Fitting a helical minibinder to the methyltransferase CheR

A protein surface that mixes greasy and charged groups poses an awkward problem: a binder has to cover the first without stranding the second away from water. This site on the chemotaxis protein methyltransferase CheR, from the PVC group of bacteria, is such a surface. A helix carrying aspartates, serine, methionine and leucines lies beside loops bearing prolines and a tryptophan.

The target sequence, possibly one domain of the full protein: MDREQSGDTVTKAQESPSPSGHRLLVVDDNQDAADSLAMLLRLHGHEVRVAHSGQAALEATKAFNPGLIFLDIGMPGMDGFEVARRVRKTPGLEDVVLAALTGWGQQVDRRRTAEAGFDHHLVKPPDPKVVEGLRAGLKRREGQ

The starting binder, 64 residues long: MTPPEFLRRMRGLDPDDLEELFAFQEAFLAALARIPDPAERRRELREFYRFRAAFLREYARRRQ

This is the structural model for those sequences.
Amino acid sequence: MDREQSGDTVTKAQESPSPSGHRLLVVDDNQDAADSLAMLLRLHGHEVRVAHSGQAALEATKAFNPGLIFLDIGMPGMDGFEVARRVRKTPGLEDVVLAALTGWGQQVDRRRTAEAGFDHHLVKPPDPKVVEGLRAGLKRREGQ
Amino acid sequence: MTPPEFLRRMRGLDPDDLEELFAFQEAFLAALARIPDPAERRRELREFYRFRAAFLREYARRRQ
């Protein structure tokens, strides 16, 4: 038995992933905003990927299968509303939690965000405590 | 204090203290709320994001 490839050997205690975090996707065309939010989330033990465009977000969603997406709705080109609509129409992704990120001081029609399928609406930069509250909701969903 | 003054003081934050960063973020956003010009708010917020990303990279580096 070859313990060095990906076995369950000396790593019996290590083979088990230590963090009980969730798979999170952060989508924002502003790289500093996206990267800093992702770093905060990783500090809390989550597995986090970043996408900087609507198209990249759709590809990452399929490849990574996140439980929660923080999604900037004001991106150029394919905006967050279109991303959300496409995610909701994708079989198997209807239950993914979508948190809309809006620019500070931006007026956003909450009916429009609800109709696109967003579950939450946060102002950028989001309060770390609010972000953690959304993660706690994912724990309950995943435990079912 | 104005958002540019907050940003200049960010260099004095303890690079190991996330609570200080978050308290600073709260104060910065309160100051940002007083700026009526949306373009100025956007510029100042972009600078804050740049700082926060740099701070968190240094924070993570110190823990490796």

All structures and binding effects here are computed, and only experiments could confirm them.

The binder's second helix faces mainly the target's loops, while its third runs along the target helix from Asp32 to Leu43. Each variant carries replacements in the binder and is compared with the parent, the best design so far.

Leu29Trp enlarges a second-helix leucine that rests on the target's Pro125. The variant underperforms in silico. Tryptophan keeps the proline contact and also reaches target Trp104, so touching more of the target is not enough. The ring may be too bulky to sit comfortably here.

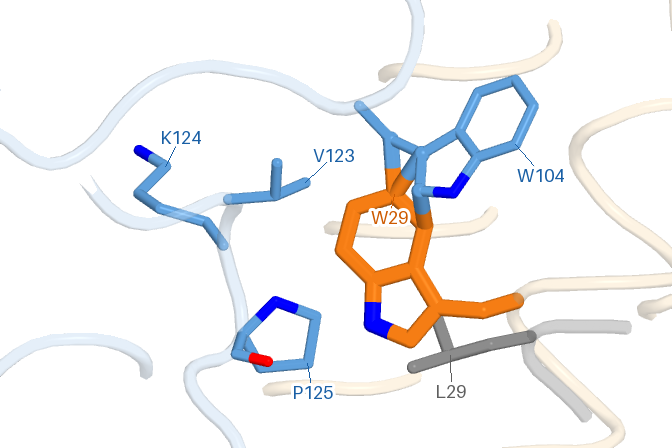
Leu29Trp near target Trp104 and Pro125, with the old side chain gray, the new one orange and target residues blue. Dashes in these pictures mark polar contacts in a single prediction; the text counts only contacts that most of the models share.

Tyr49Asp/Leu56Thr changes two third-helix residues: the tyrosine lies against target Asp32, Ala33 and Pro125, and the leucine against Ser36, Met39 and Leu40. The pair is expected to reduce affinity sharply, and the binder has no reliable placement. Both replacements shed nonpolar surface, and the new aspartate could also repel the target's Asp32.

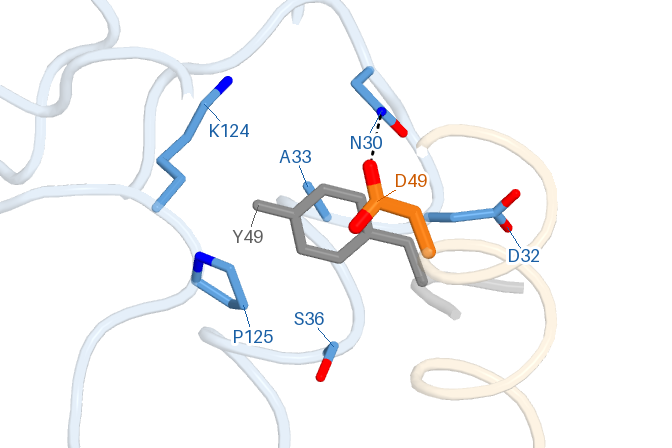
Tyr49Asp among target Asp32, Ala33, Lys124 and Pro125.

Phe48Ile/Arg50Val alters third-helix residues that only graze target Pro125 and Asp32, respectively. It comes out far behind in the prediction, with no dependable binding geometry. Such light contacts hardly explain the loss, though both new residues branch at the beta carbon, which tends to destabilize helices.

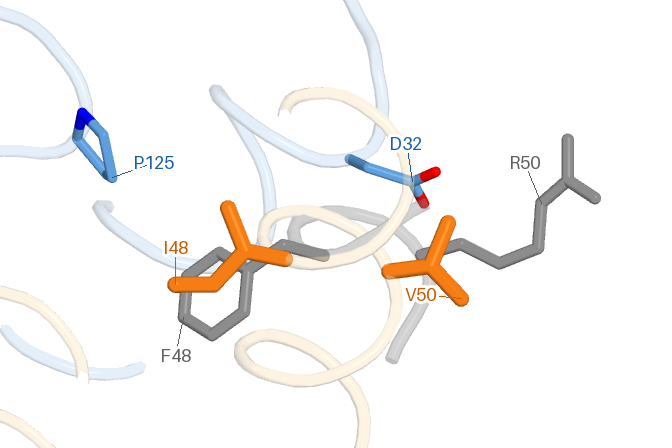
Phe48Ile and Arg50Val with target Asp32 and Pro125.

Tyr49His/Arg50Asn replaces the ring between target Asp32, Ala33 and Pro125, along with the arginine that brushes Asp32. By the model, this variant is much less likely to bind, and its position is uncertain. Histidine may be too small and polar for the patch, or the loss of positive charge near the aspartate may matter.

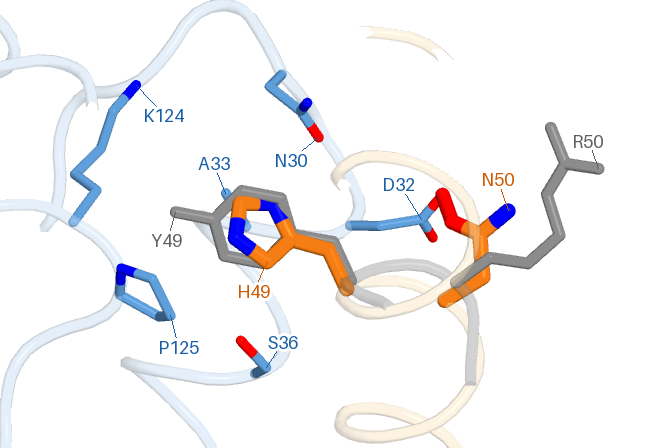
Tyr49His and Arg50Asn near target Asn30, Asp32, Ala33 and Pro125.

Tyr49Gln/Tyr59Pro removes that same ring and a second tyrosine, which leans on target Leu43 late in the third helix. The variant underperforms badly in silico and yields no trustworthy complex. Glutamine lacks a flat nonpolar face and proline interrupts a helix's backbone hydrogen bonds, so either could be responsible.

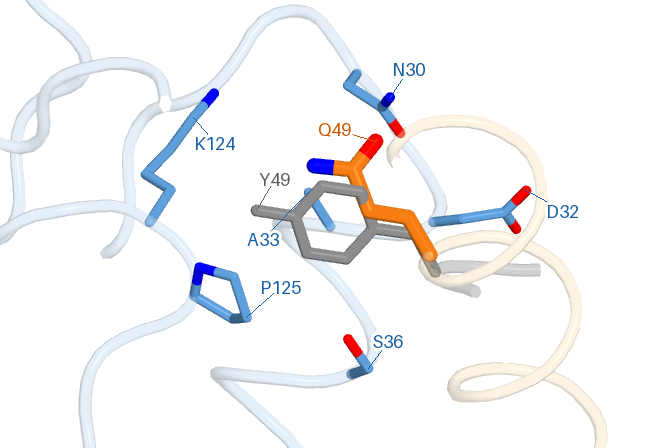
Tyr49Gln, laid onto the parent's pose, near target Asp32, Ala33 and Pro125.

Glu44Arg/Tyr49Phe reverses a third-helix charge with no lasting target contact and takes the hydroxyl off the ring beside target Asp32, Ala33 and Pro125. The prediction is about level with the parent, which stays in place. Arg44 remains off the interface, while Phe49 keeps the tyrosine's partners and adds target Lys124. The hydroxyl appears dispensable.

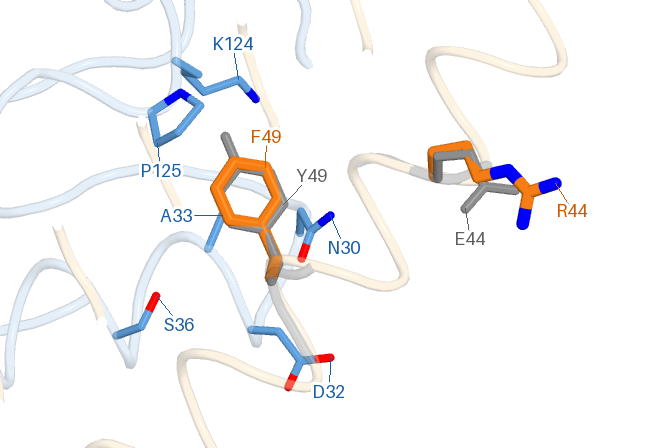
Glu44Arg/Tyr49Phe, with target Asp32, Ala33, Lys124 and Pro125.

Ala33Leu grows a small second-helix residue that touches the target's Trp104. This is expected to reduce affinity. Leucine meets the same tryptophan and finds no new partner, suggesting that alanine already fills the available room.

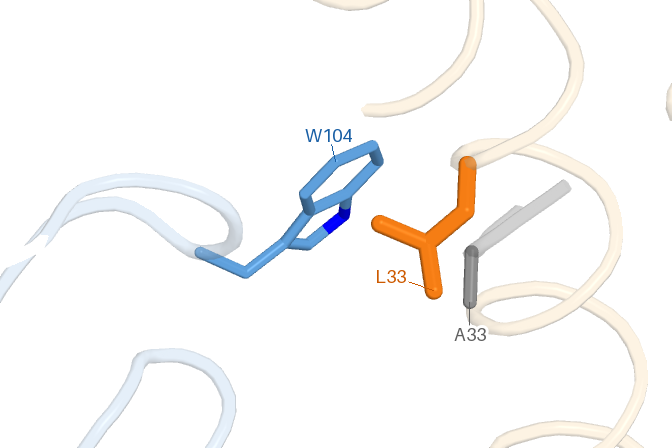
Ala33Leu beside target Trp104.

Gln25Arg/Tyr49Phe changes a second-helix glutamine lying on target Pro125, plus the tyrosine that shares that proline. The variant falls far behind in the prediction, without a convincing docked arrangement. Since Phe49 was tolerated earlier, suspicion falls on Arg25, whose long, charged side chain may suit the proline-rich loop poorly.

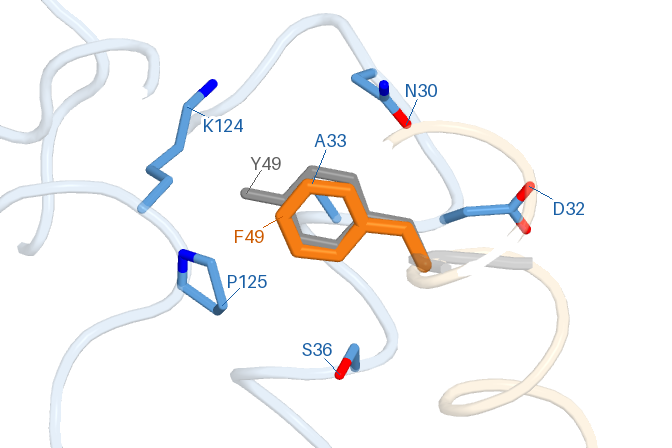
Tyr49Phe near target Asp32, Ala33, Lys124 and Pro125.

Ala60Leu lengthens a residue near the end of the third helix that has no consistent contact with the target. It outperforms the starting design in silico and becomes the parent. Leucine reaches target Met39 and Leu43, probably covering a hydrophobic patch that alanine was too short to use.

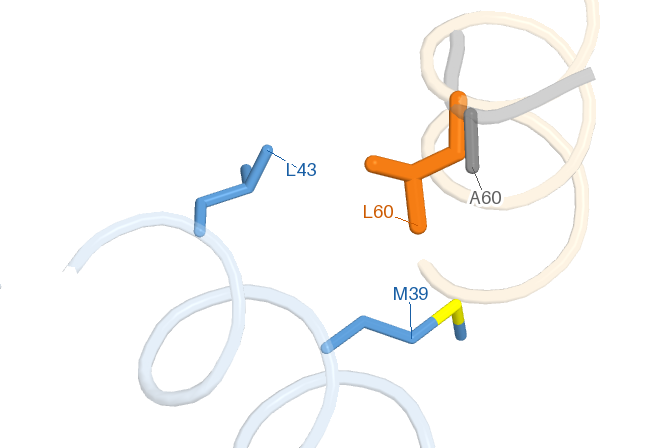
Ala60Leu with target Met39 and Leu43.

Glu5Asp/Tyr49Phe shortens a first-helix residue away from the interface and again trims the tyrosine against target Asp32, Ala33 and Pro125. The variant comes out ahead in the prediction, and both replacements are carried forward. Asp5 makes no regular target contact and Phe49 keeps the same neighbors, so the contacts do not explain the gain. Neither replacement can claim it alone.

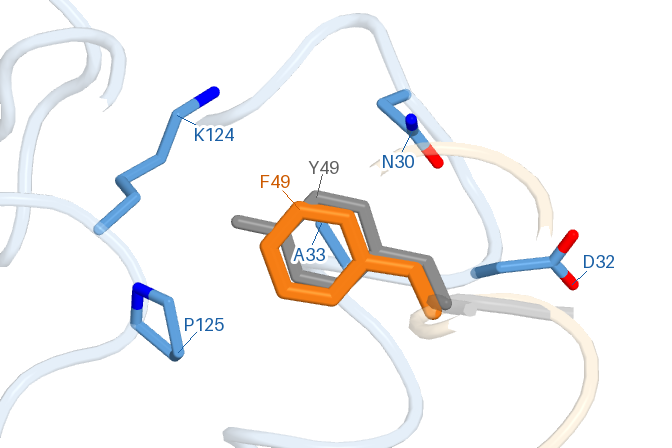
Tyr49Phe with target Asn30, Asp32, Ala33, Lys124 and Pro125.

Ala33Phe/Arg50His replaces the alanine against target Trp104 and the arginine at the fringe of target Asp32. The model rates it far less likely to bind. Phe33 still touches the tryptophan, and His50 even forms a hydrogen bond to the aspartate. Crowding at binder position 33 would fit the leucine result, although losing the arginine may also contribute.

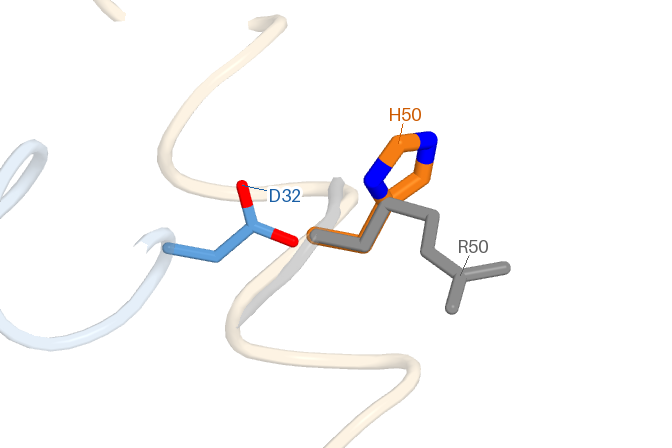
Arg50His beside target Asp32.

Arg46Ser/Leu56Lys changes a third-helix arginine that skims target Asn30 and the leucine over Ser36, Met39 and Leu40. A large drop in affinity is expected, and the model cannot place the binder with confidence. Putting a charge on a mostly nonpolar patch is a plausible cause, though the serine's share is unknown.

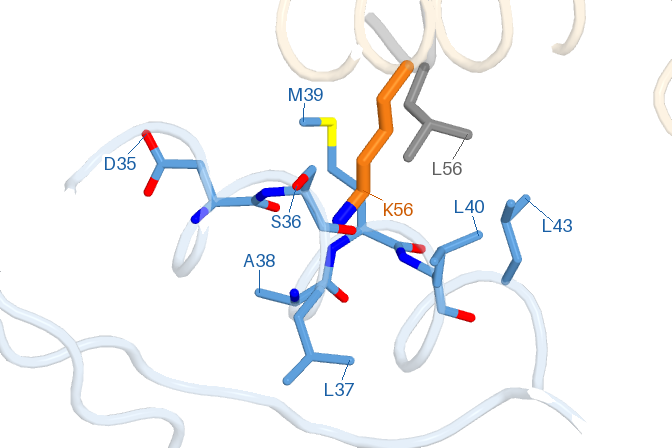
Leu56Lys, laid onto the parent's pose, near target Ser36, Met39 and Leu40.

Leu60Trp puts a large ring in place of the leucine contacting target Met39 and Leu43. It comes out behind in the prediction. Tryptophan retains both partners and extends to target Arg42, but its rigid bulk may fit the patch less well than a medium-sized aliphatic chain.

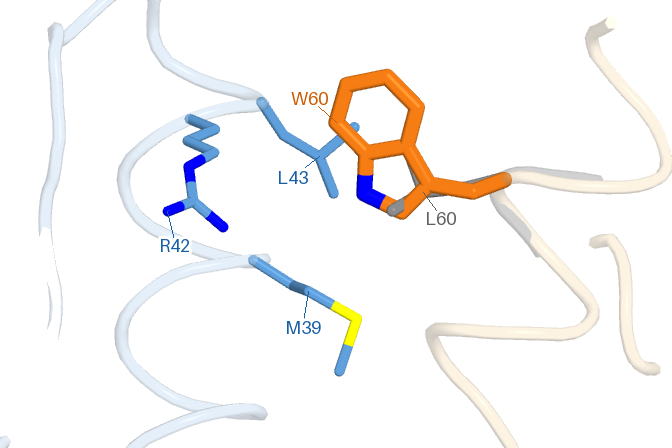
Leu60Trp with target Met39, Arg42 and Leu43.

Leu56His/Tyr59Ile exchanges the leucine on target Ser36, Met39 and Leu40 and the tyrosine on Leu43. The variant underperforms by a wide margin in silico, with no settled binding mode. Like threonine and lysine, histidine brings polarity to binder position 56, a likely liability, although each of those replacements came with a second change.

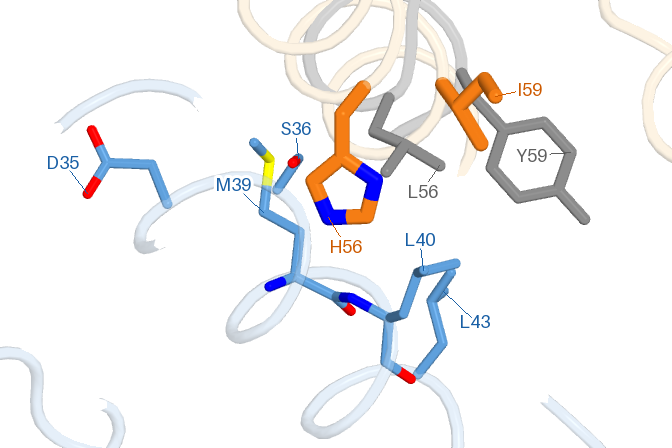
Leu56His and Tyr59Ile, laid onto the parent's pose, along target Ser36, Met39, Leu40 and Leu43.

Leu32Ile/Tyr59Asp reshapes a second-helix leucine touching target Trp104 and swaps the ring on target Leu43 for an acid. It is much less likely to bind, by the model, and its orientation is unresolved. Aspartate is a poor partner for a leucine, and isoleucine's branching could also disturb the fit against the tryptophan.

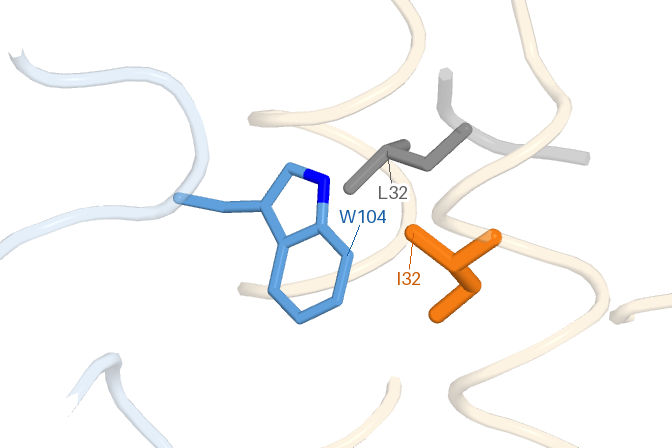
Leu32Ile beside target Trp104.

Arg52Met/Leu60Met replaces a third-helix arginine that lies against target Ser36 and hydrogen bonds to it, together with the leucine on Met39 and Leu43. The pair is expected to enhance affinity, making this the new parent. Met52 contacts the serine without the hydrogen bond, and Met60 keeps only Met39. Elsewhere, binder Gln25 gains a hydrogen bond to the backbone of target Pro126, Phe48 settles on target Pro125, and Phe49 reaches target Lys124. The flexible, uncharged methionines may let the whole binder seat better, but their contributions cannot be separated.

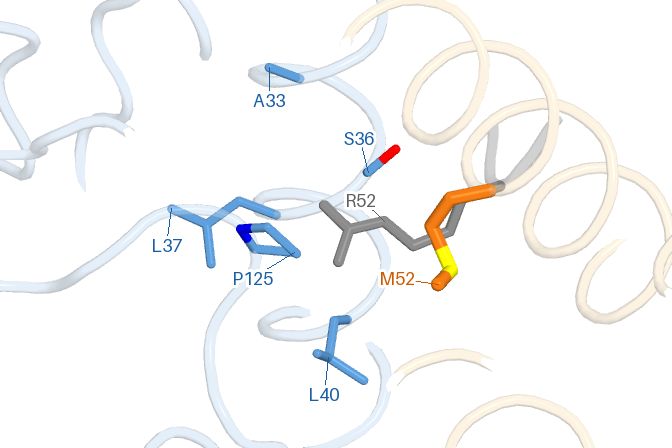
Arg52Met among target Ala33, Ser36, Leu37, Leu40 and Pro125.

Met52Asn/Met60Phe changes both methionines, which touch target Ser36 and Met39, respectively. This variant lands far behind in the prediction. Yet Asn52 hydrogen bonds to the serine, Phe60 contacts target Met39 and Leu43, and binder Arg57 gains a salt bridge with target Asp32. The new contacts do not account for the decline. Lost nonpolar coverage at binder position 52 might, as might another rigid ring at 60.

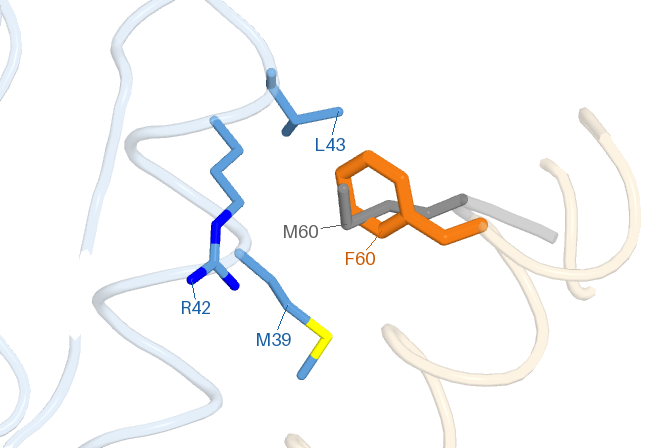
Met60Phe with target Met39, Arg42 and Leu43.

Leu32Met substitutes an unbranched chain for the binder leucine against target Trp104. It underperforms in silico. Methionine keeps that contact and binder Arg41 joins it on the tryptophan, so the cause is unclear; leucine's more compact shape may simply fit better.

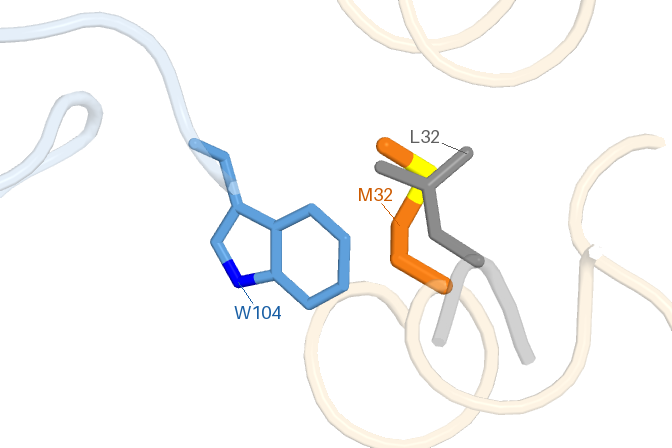
Leu32Met beside target Trp104.

The best design overall is therefore the Arg52Met/Leu60Met variant, which differs from the start by Glu5Asp/Tyr49Phe/Arg52Met/Ala60Met. It comes out far ahead of the starting design in the prediction, with a confidently modelled interface.

Its sequence: MTPPDFLRRMRGLDPDDLEELFAFQEAFLAALARIPDPAERRRELREFFRFMAAFLREYMRRRQ

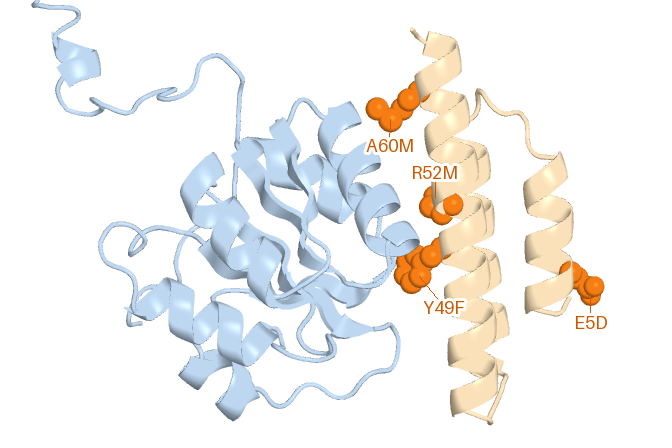
The final complex, with the target pale blue, the binder pale orange and side chains that differ from the start as orange spheres.

The predictions favor a largely nonpolar binder face spanning the target's loops and helix. Around target Pro125, that means binder Leu29, Leu45, Phe48 and Phe49, with Gln25 bonding to the neighboring backbone. Position 49 appears to need a six-membered aromatic ring, with or without a hydroxyl. Target Trp104 is best served by leucines at binder positions 29 and 32 and a small alanine at 33. Binder Phe22 covers target Leu40 and Pro128, though it was never varied.

Along the target helix, the predictions favor methionine at binder position 52, leucine at 56, tyrosine at 59, and leucine or methionine at 60, together covering target Ser36, Met39 and Leu43. Polar partners come from binder Ala53, whose backbone hydrogen bonds to target Ser36, and Arg57, which forms a salt bridge with target Asp35.

They disfavor extra bulk at binder positions 29 and 33 and large rings at 60. On the weaker evidence of paired replacements, they also disfavor polar substitutes at 49 and 56, arginine at 25, and giving up Arg50 or Tyr59. An added contact or hydrogen bond is no guarantee of better predicted binding here, where side chains of the right size seem to count for more.